Reshaping a nanobody against a phytoplasma DUF2963 protein

The starting design is a nanobody that meets its target mainly through two loops, CDR2 and CDR3. The target is a DUF2963 domain-containing protein from Candidatus Phytoplasma sp. AldY-WA1, possibly just one domain of it. All structures and binding effects here are calculated, and only experiments could confirm them.

Target sequence: MKFKKHTRKHGYKIIEEYNSNNQLIKQTTYYTDDKTIWYITEYNEHGKLIKETTYNFDGTINCIKEFNEDKKIIKKTCYYFNYKTI

Starting nanobody: QVQLVESGGGLVQTGDSLRLSCAASGRTLIESNMGWFRQAPGKERELVAAITSYTGSTYYADFAKGRFTISRDNAKNMLYLRMSSLKPEDTAVYYCAADDPDLPPNPEKLYDYWGQGTQVTVSS

Predicted starting complex, target first:
């Protein structure tokens, strides 16, 4: 059975999801308001990081990164508004 | 490697304004999530304001809302914190921080790179 744990690190709310073998498969980390998702990390059944999704403070997706077994980024998709970066 | 250097701190009076600057080298700031933190004596380091990569979405701690503004200048590779209506409670060392967009997240560090800090002292 999958299960969730609520925890805190450095004052940030974290929800961890585990598979039936007690392996972490997903971590959701919130901003200090405890409501806005900061980033989500996802792990395979061997405990290796496979995906990170970072969110903007309005809840929209900022970046999605996918990783190989050596923790190197193999795909990165980032979004930005047309704010001119000047 | 990324280096962050804060400047612009100093001694000011209650009600004054001050702009902190953070010069970054080694990487373009648009790629990094960044933030300003502060630490007063005997207290833990706390978030002041943050800005996301690319989009530039901003977040402010409650004490900073309405008084402080985070911004970045990608052409100059600079991050700023404009502080107004300063109070003695704002006295602290202020730190600039940035993540490494090529590294996995590390919840134990919050950000991958930290500056040395700049002192802000607000007298009555």
């Amino acid at each position: 059975m999958k299960f969730k744990k609520h925890t805190r690190k450095h004052g940030y709310k974290i929800i961890e999801e585990y598979n039936s073998n007690n392996q972490l498969i997903k971590q959701t980390t919130y901003y200090t308001d405890d409501k806005t998702i900061w980033y989500i990390t996802e792990y395979n059944e061997h405990g290796k990081l496979i995906k990170e999704t970072t969110y903007n403070f309005d809840g929209t997706i900022n970046c999605i990164k996918e990783f190989n077994e050596d923790k190197k980024i193999i795909k990165k998709t980032c979004y930005y508004f047309n704010y001119k970066t000047i | 490697q990324v280096q962050l250097v804060e400047s612009g701190g100093g001694l000011v009076q209650t009600g004054d304004s001050l702009r902190l600057s953070c010069a970054a080298s080694g990487r373009t700031l648009i790629e990094s999530n960044m933030g300003w933190f502060r630490q007063a004596p005997g207290k833990e380091r706390e978030l002041v304001a943050a800005i996301t990569s690319y989009t530039g979405s901003t977040y402010y701690a409650d004490f900073a809302k309405g008084r402080f503004t985070i911004s970045r200048d990608n052409a100059k590779n600079m991050l700023y914190l404009r502080m107004s209506s300063l109070k003695p409670e704002d006295t602290a060392v202020y730190y600039c921080a940035a993540d490494d967009p090529d590294l996995p997240p590390n919840p134990e560090k919050l950000y991958d790179y930290w500056g040395q800090g700049t002192q802000v002292t607000v007298s009555s």

Residues are numbered sequentially along each chain, without an antibody numbering scheme. The binder's CDR2 hydrogen-bonds to target N56 and N62, with binder Y54 against target C63, C78 and Y80, and binder Y59 against target Y31 and F57. In CDR3, P104 and P105 rest on the target's strands and neighboring loops, E108 forms a salt bridge with target K9, and L110 lies against target H10, Y12 and W38. Each round modifies the best design so far and is compared with it.

Round 1. What does S to Y at position 57, in CDR2, do? Prediction: the calculation disfavors it. The serine sits against target N56 and hydrogen-bonds to the backbone of target F57, whereas the tyrosine variant cannot be placed reliably. A small polar residue probably suits this close approach to the backbone better than a ring. Serine stays.

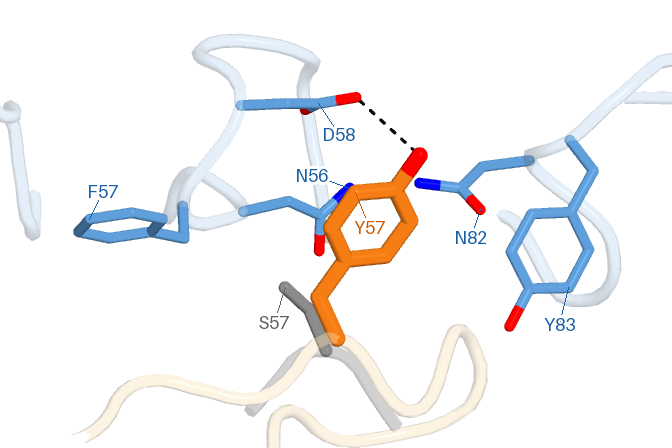
S to Y at binder position 57 near target N56, F57 and D58, with the old side chain gray, the new one orange and target residues blue. Throughout, dashed lines are the polar contacts of just the one model drawn; the text counts only contacts that most of the models share.

Round 2. How does P to I at position 105, in CDR3, fare? Prediction: it is computed to be favorable. Proline touches target T41, L49 and E52. Isoleucine lies against target Y39 and E52, and its backbone hydrogen-bonds to E52. Proline has no backbone NH to donate, so freeing that group may explain the gain. Binder L103 and E108 also gain hydrogen bonds, to target K65 and H10 respectively. The substitution is carried forward.

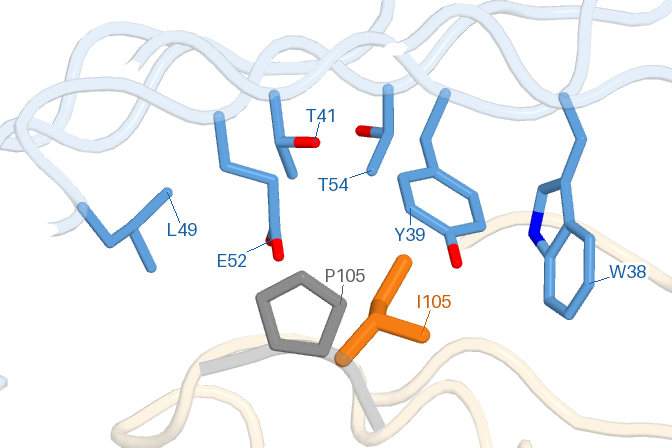
P to I at binder position 105, with target Y39, T41, L49 and E52.

Round 3. What about P to I at neighboring position 104? Prediction: this is disfavored by the calculation. Isoleucine keeps proline's contacts with target L49 and F67 and adds K71. CDR2 gains some packing, but binder L47 and Y59 lose contacts around target Y31 and T32. Proline's rigidity may help position the whole binder, and it is retained.

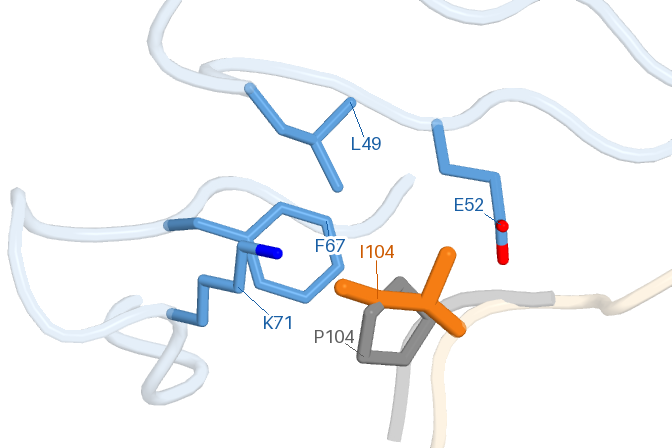
P to I at binder position 104, with target L49, F67 and K71.

Round 4. What follows from T to Y at position 55, in CDR2? Prediction: the calculation is essentially indifferent. Threonine rests on target N56. Tyrosine also reaches target Y80, F81 and N82 and hydrogen-bonds to target D58. There is evidently room for a ring, but the added contacts bring no clear computed benefit, so threonine remains.

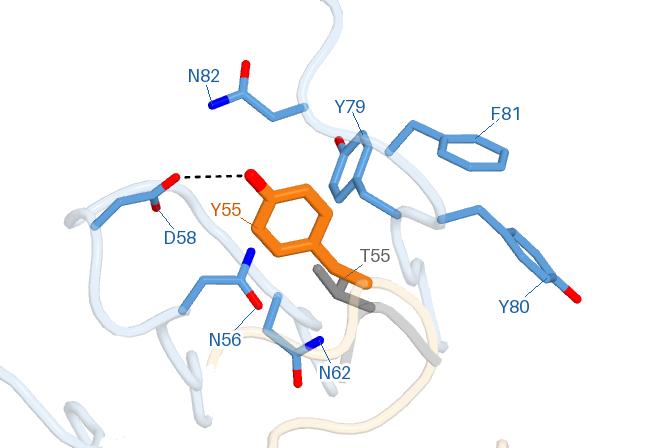
T to Y at binder position 55, with target N56, D58, Y80, F81 and N82.

Round 5. Does Y to F at position 111, in CDR3, matter? Prediction: it is computed to be about neutral. Either ring lies against target W38, which suggests that the hydroxyl contributes little. The design keeps tyrosine.

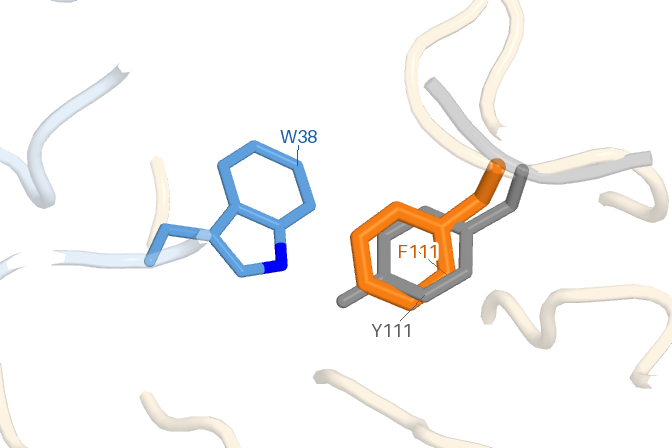
Y to F at binder position 111, beside target W38.

Round 6. What happens with M to N at position 34 and P to S at position 107? Prediction: the calculation favors the pair. Position 34, in CDR1, has no lasting target contact in either form. In CDR3, a proline that only brushes target K9, H10 and Y39 becomes a serine hydrogen-bonded to K9. Binder T55 also gains a hydrogen bond to target N62, and binder L110 gains contact with target H10. Serine plausibly suits this polar spot, though the two effects cannot be separated. Both substitutions are kept.

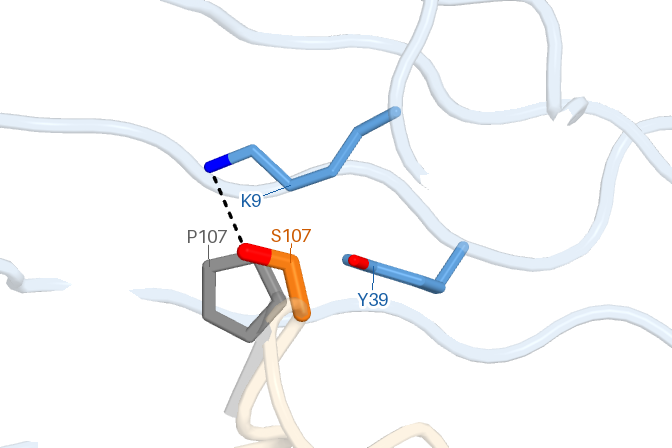
P to S at binder position 107, with target K9 and Y39.

Round 7. How does N to D at position 33, in CDR1, turn out? Prediction: it is computed to be unfavorable. Asparagine grazes target T54 and N62, and aspartate grazes target Y31, W38 and N62, while binder T55 picks up target Y80. These contacts offer no clear explanation, although a charge without a partner could be costly. Asparagine stays in this round.

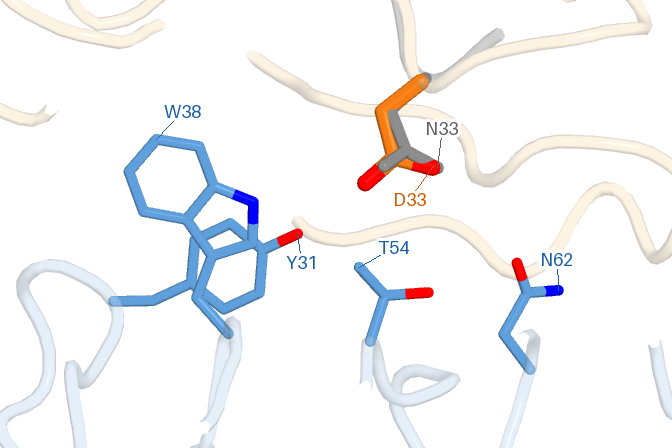
N to D at binder position 33, with target Y31, W38, T54 and N62.

Round 8. What comes of combining I to V at position 30, N to D at position 33, S to A at position 53 and I to H at position 105? Prediction: the set is favored by the calculation. Histidine keeps isoleucine's contacts, adds target W38 and makes a further hydrogen bond to target E52, as befits a polar ring between aromatics and an acid. Binder D33 now hydrogen-bonds to target W38, so the aspartate has a partner it lacked in round 7. Alanine gives up serine's side-chain bond to target N62 but keeps the backbone one, and position 30 stays clear of the target. Elsewhere, binder S107 bonds through its backbone to target Y39, and binder L110 loses target W38. No single substitution can take the credit, and all four go forward.

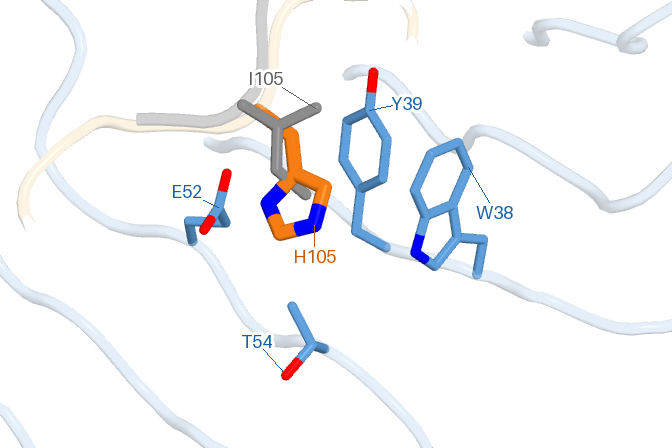
I to H at binder position 105, with target W38, Y39 and E52.

Round 9. What is the effect of T to S at position 52, Y to W at position 59, P to L at position 101 and D to Y at position 102? Prediction: together they are computed to be strongly unfavorable. Serine loses threonine's packing against target F57. Tryptophan covers much the same patch as tyrosine and bonds to target D33, but loses the hydrogen bonds to target T32 and the nearby backbone. Leucine preserves the backbone bond to target K65, and the new Y102 settles against target I73. The CDR2 losses may be responsible, but that is not isolated. The set is dropped.

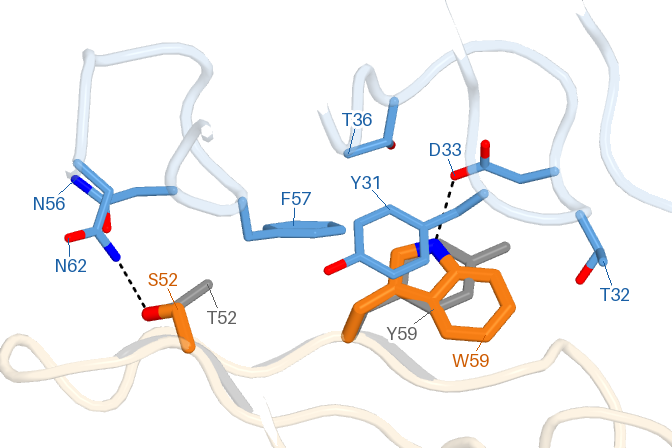
Y to W at binder position 59 and T to S at position 52, with target Y31, T32, D33 and F57.

Round 10. What does L to G at position 110, in CDR3, do? Prediction: the calculation strongly disfavors it. Leucine lies against target H10 and Y12, while the glycine variant has no dependable pose. Removing the side chain probably strips away important hydrophobic packing and loosens the loop. Leucine is retained.

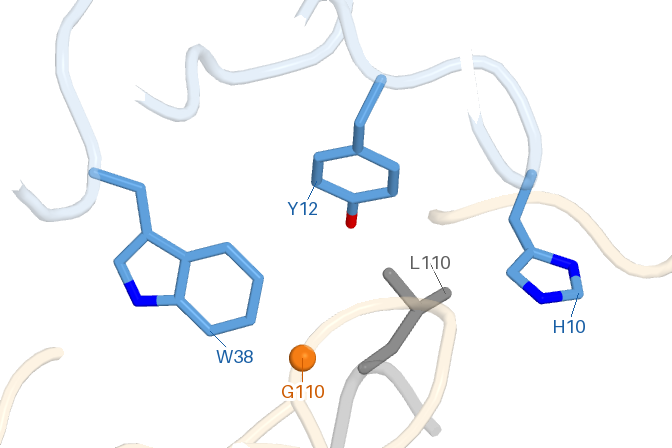
L to G at binder position 110, drawn on the earlier design's pose, with target H10, Y12 and W38.

Round 11. And L to W at position 110? Prediction: this is computed to be unfavorable, though less so than glycine. Tryptophan still touches target H10 and Y12, and binder T55 gains target Y83, but binder L103 loses its backbone bond to target K65. The larger ring may displace CDR3, suggesting that the site prefers a medium-sized hydrophobic residue. Leucine stays again.

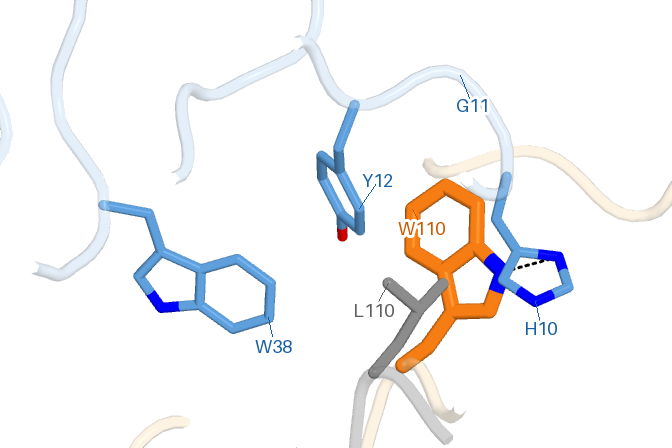
L to W at binder position 110, with target H10, Y12 and W38.

Round 12. How do T to Q at position 52, Y to I at position 59, D to F at position 102 and E to T at position 108 fare together? Prediction: they are heavily disfavored by the calculation. No trustworthy pose emerges, so the new contacts are unknown. Isoleucine cannot reproduce tyrosine's hydroxyl bonds around target T32, and threonine cannot replace the salt bridge to target K9. Either loss could matter, as could disturbing binder T52 beside target F57. None is kept.

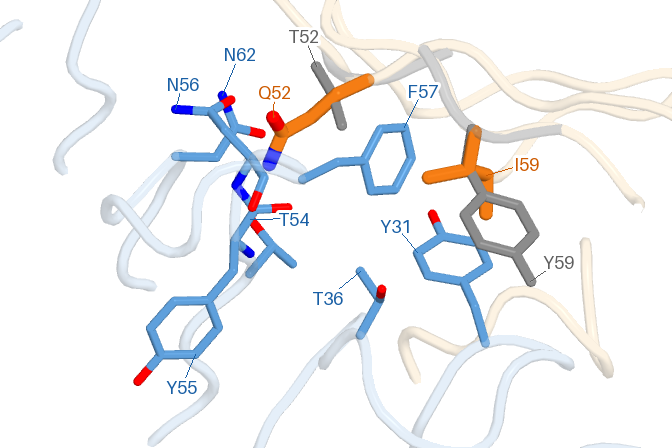
Y to I at binder position 59 and T to Q at position 52, drawn on the earlier design's pose, with target Y31, N56 and F57.

Round 13. What about T to D at position 52 alone? Prediction: it is computed to be highly unfavorable. Aspartate trades packing against target F57 for hydrogen bonds to that residue's backbone and to target Y31. Meanwhile, binder Y54 loses target C63 and C78, and binder T55 loses its bond to target N62. The charged group seems to pull CDR2 out of position, and every variant that replaces this threonine has done poorly in the calculation. Threonine remains.

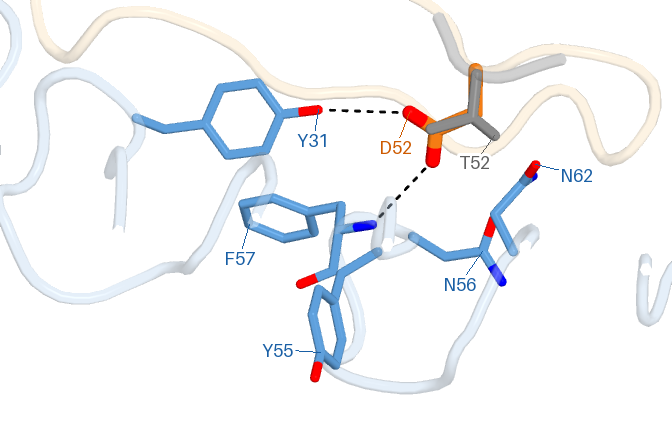
T to D at binder position 52, with target Y31, F57 and N62.

Round 14. What results from A to S at position 53, T to A at position 58, D to G at position 100 and Y to S at position 111? Prediction: the calculation disfavors the combination by a wide margin. The variant's placement is uncertain. Serine at 53 was present in earlier designs, and binder T58 and D100 only skim target F57 and K65 respectively. Losing the ring against target W38, or loosening CDR3 with glycine, seems a likelier cause, but neither is tested alone. All four are discarded.

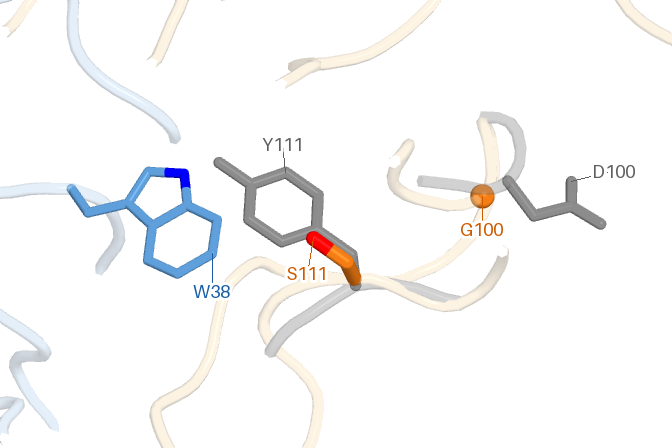
Y to S at binder position 111 and D to G at position 100, drawn on the earlier design's pose, with target W38.

Round 15. How does P to Y at position 104 fare? Prediction: it is strongly disfavored by the calculation. Proline nestles against target L49 and F67, and with tyrosine the complex cannot be modelled confidently. Taken with the isoleucine result, this suggests that the site suits a compact, rigid residue. Proline stays.

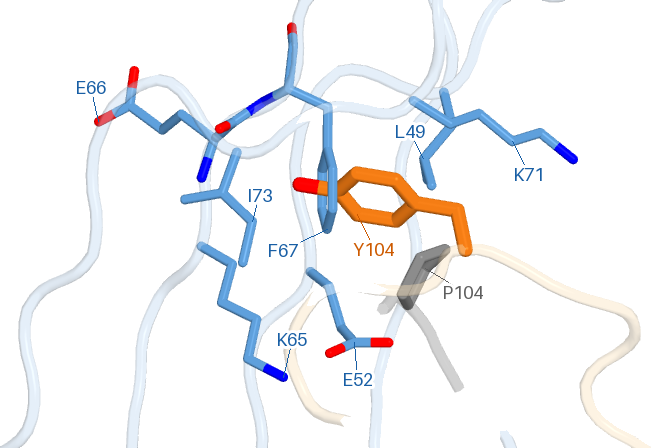
P to Y at binder position 104, drawn on the earlier design's pose, with target L49, F67 and K71.

Round 16. What does D to N at position 99, in CDR3, change? Prediction: it is computed to be favorable. Both residues make only glancing contact with target W38, but binder L110 regains its packing there. Removing a charge may help the loop settle, although the contacts at position 99 do not explain the gain. Asparagine is carried forward.

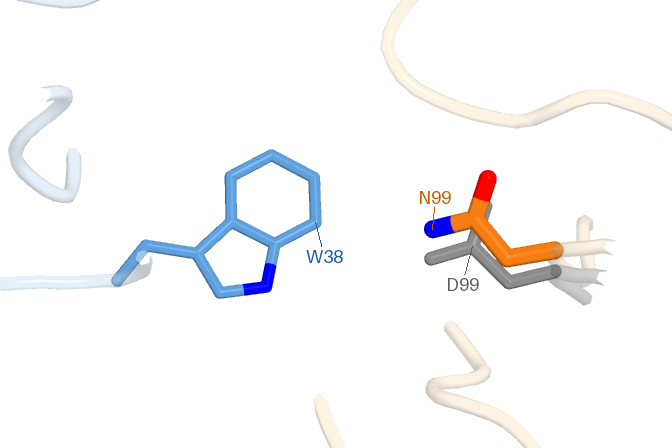
D to N at binder position 99, beside target W38.

Round 17. What happens with T to V at position 55? Prediction: the calculation finds little difference. Valine loses threonine's hydrogen bonds to target N56 and N62, keeps the packing against target N56 and Y80, and adds target F81. Nonpolar contact may offset the lost bonds, and, as with tyrosine, the position looks tolerant. Threonine is kept.

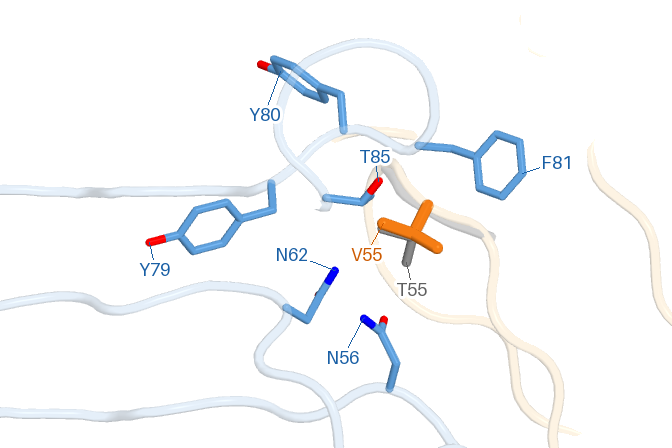
T to V at binder position 55, with target N56, N62, Y80 and F81.

The best design overall comes from round 16. The calculation favors it greatly over the start and models its interface with confidence. It differs from the start by V30, D33, N34, A53, N99, H105 and S107.

Final nanobody: QVQLVESGGGLVQTGDSLRLSCAASGRTLVESDNGWFRQAPGKERELVAAITAYTGSTYYADFAKGRFTISRDNAKNMLYLRMSSLKPEDTAVYYCAANDPDLPHNSEKLYDYWGQGTQVTVSS

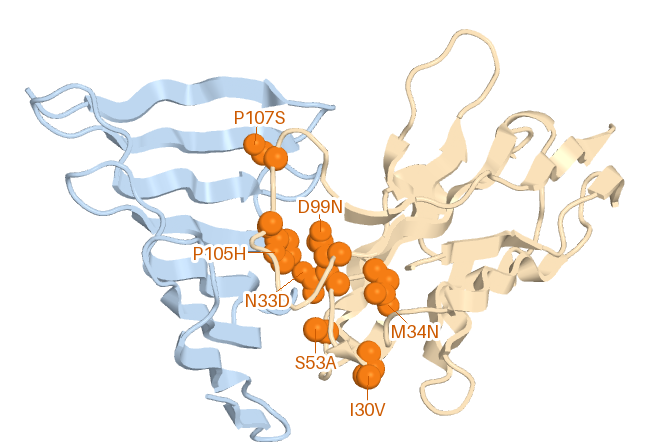
The whole final complex, with the target pale blue, the binder pale orange and side chains that differ from the start as orange spheres.

What does this target want from a binder? In CDR2, the predictions favor threonine at 52 and a small polar residue at 57, beside the target's N56 and F57 loop. Their preferred design also keeps tyrosine at 54 against target C63, C78 and Y83, and tyrosine at 59 hydrogen-bonding around target T32. Position 55 accepts varied side chains.

In CDR3, the predictions favor proline at 104 against target L49 and F67, and a residue at 105 whose backbone can bond to target E52, with histidine in the best combination. They prefer neutral asparagine at 99 and leucine at 110, against target H10, Y12 and W38. Tyrosine and phenylalanine serve about equally at 111. Serine at 107 and glutamate at 108, the latter paired with target K9, complete the modelled interface, though neither is tested alone.

The predictions argue against aspartate at 52, bulky rings at 57 or 104, and either removing or greatly enlarging the side chain at 110. Aspartate at binder position 33 is favored only as part of a combination in which it bonds to target W38. Added contacts do not ensure a computed gain, especially when contacts elsewhere are lost.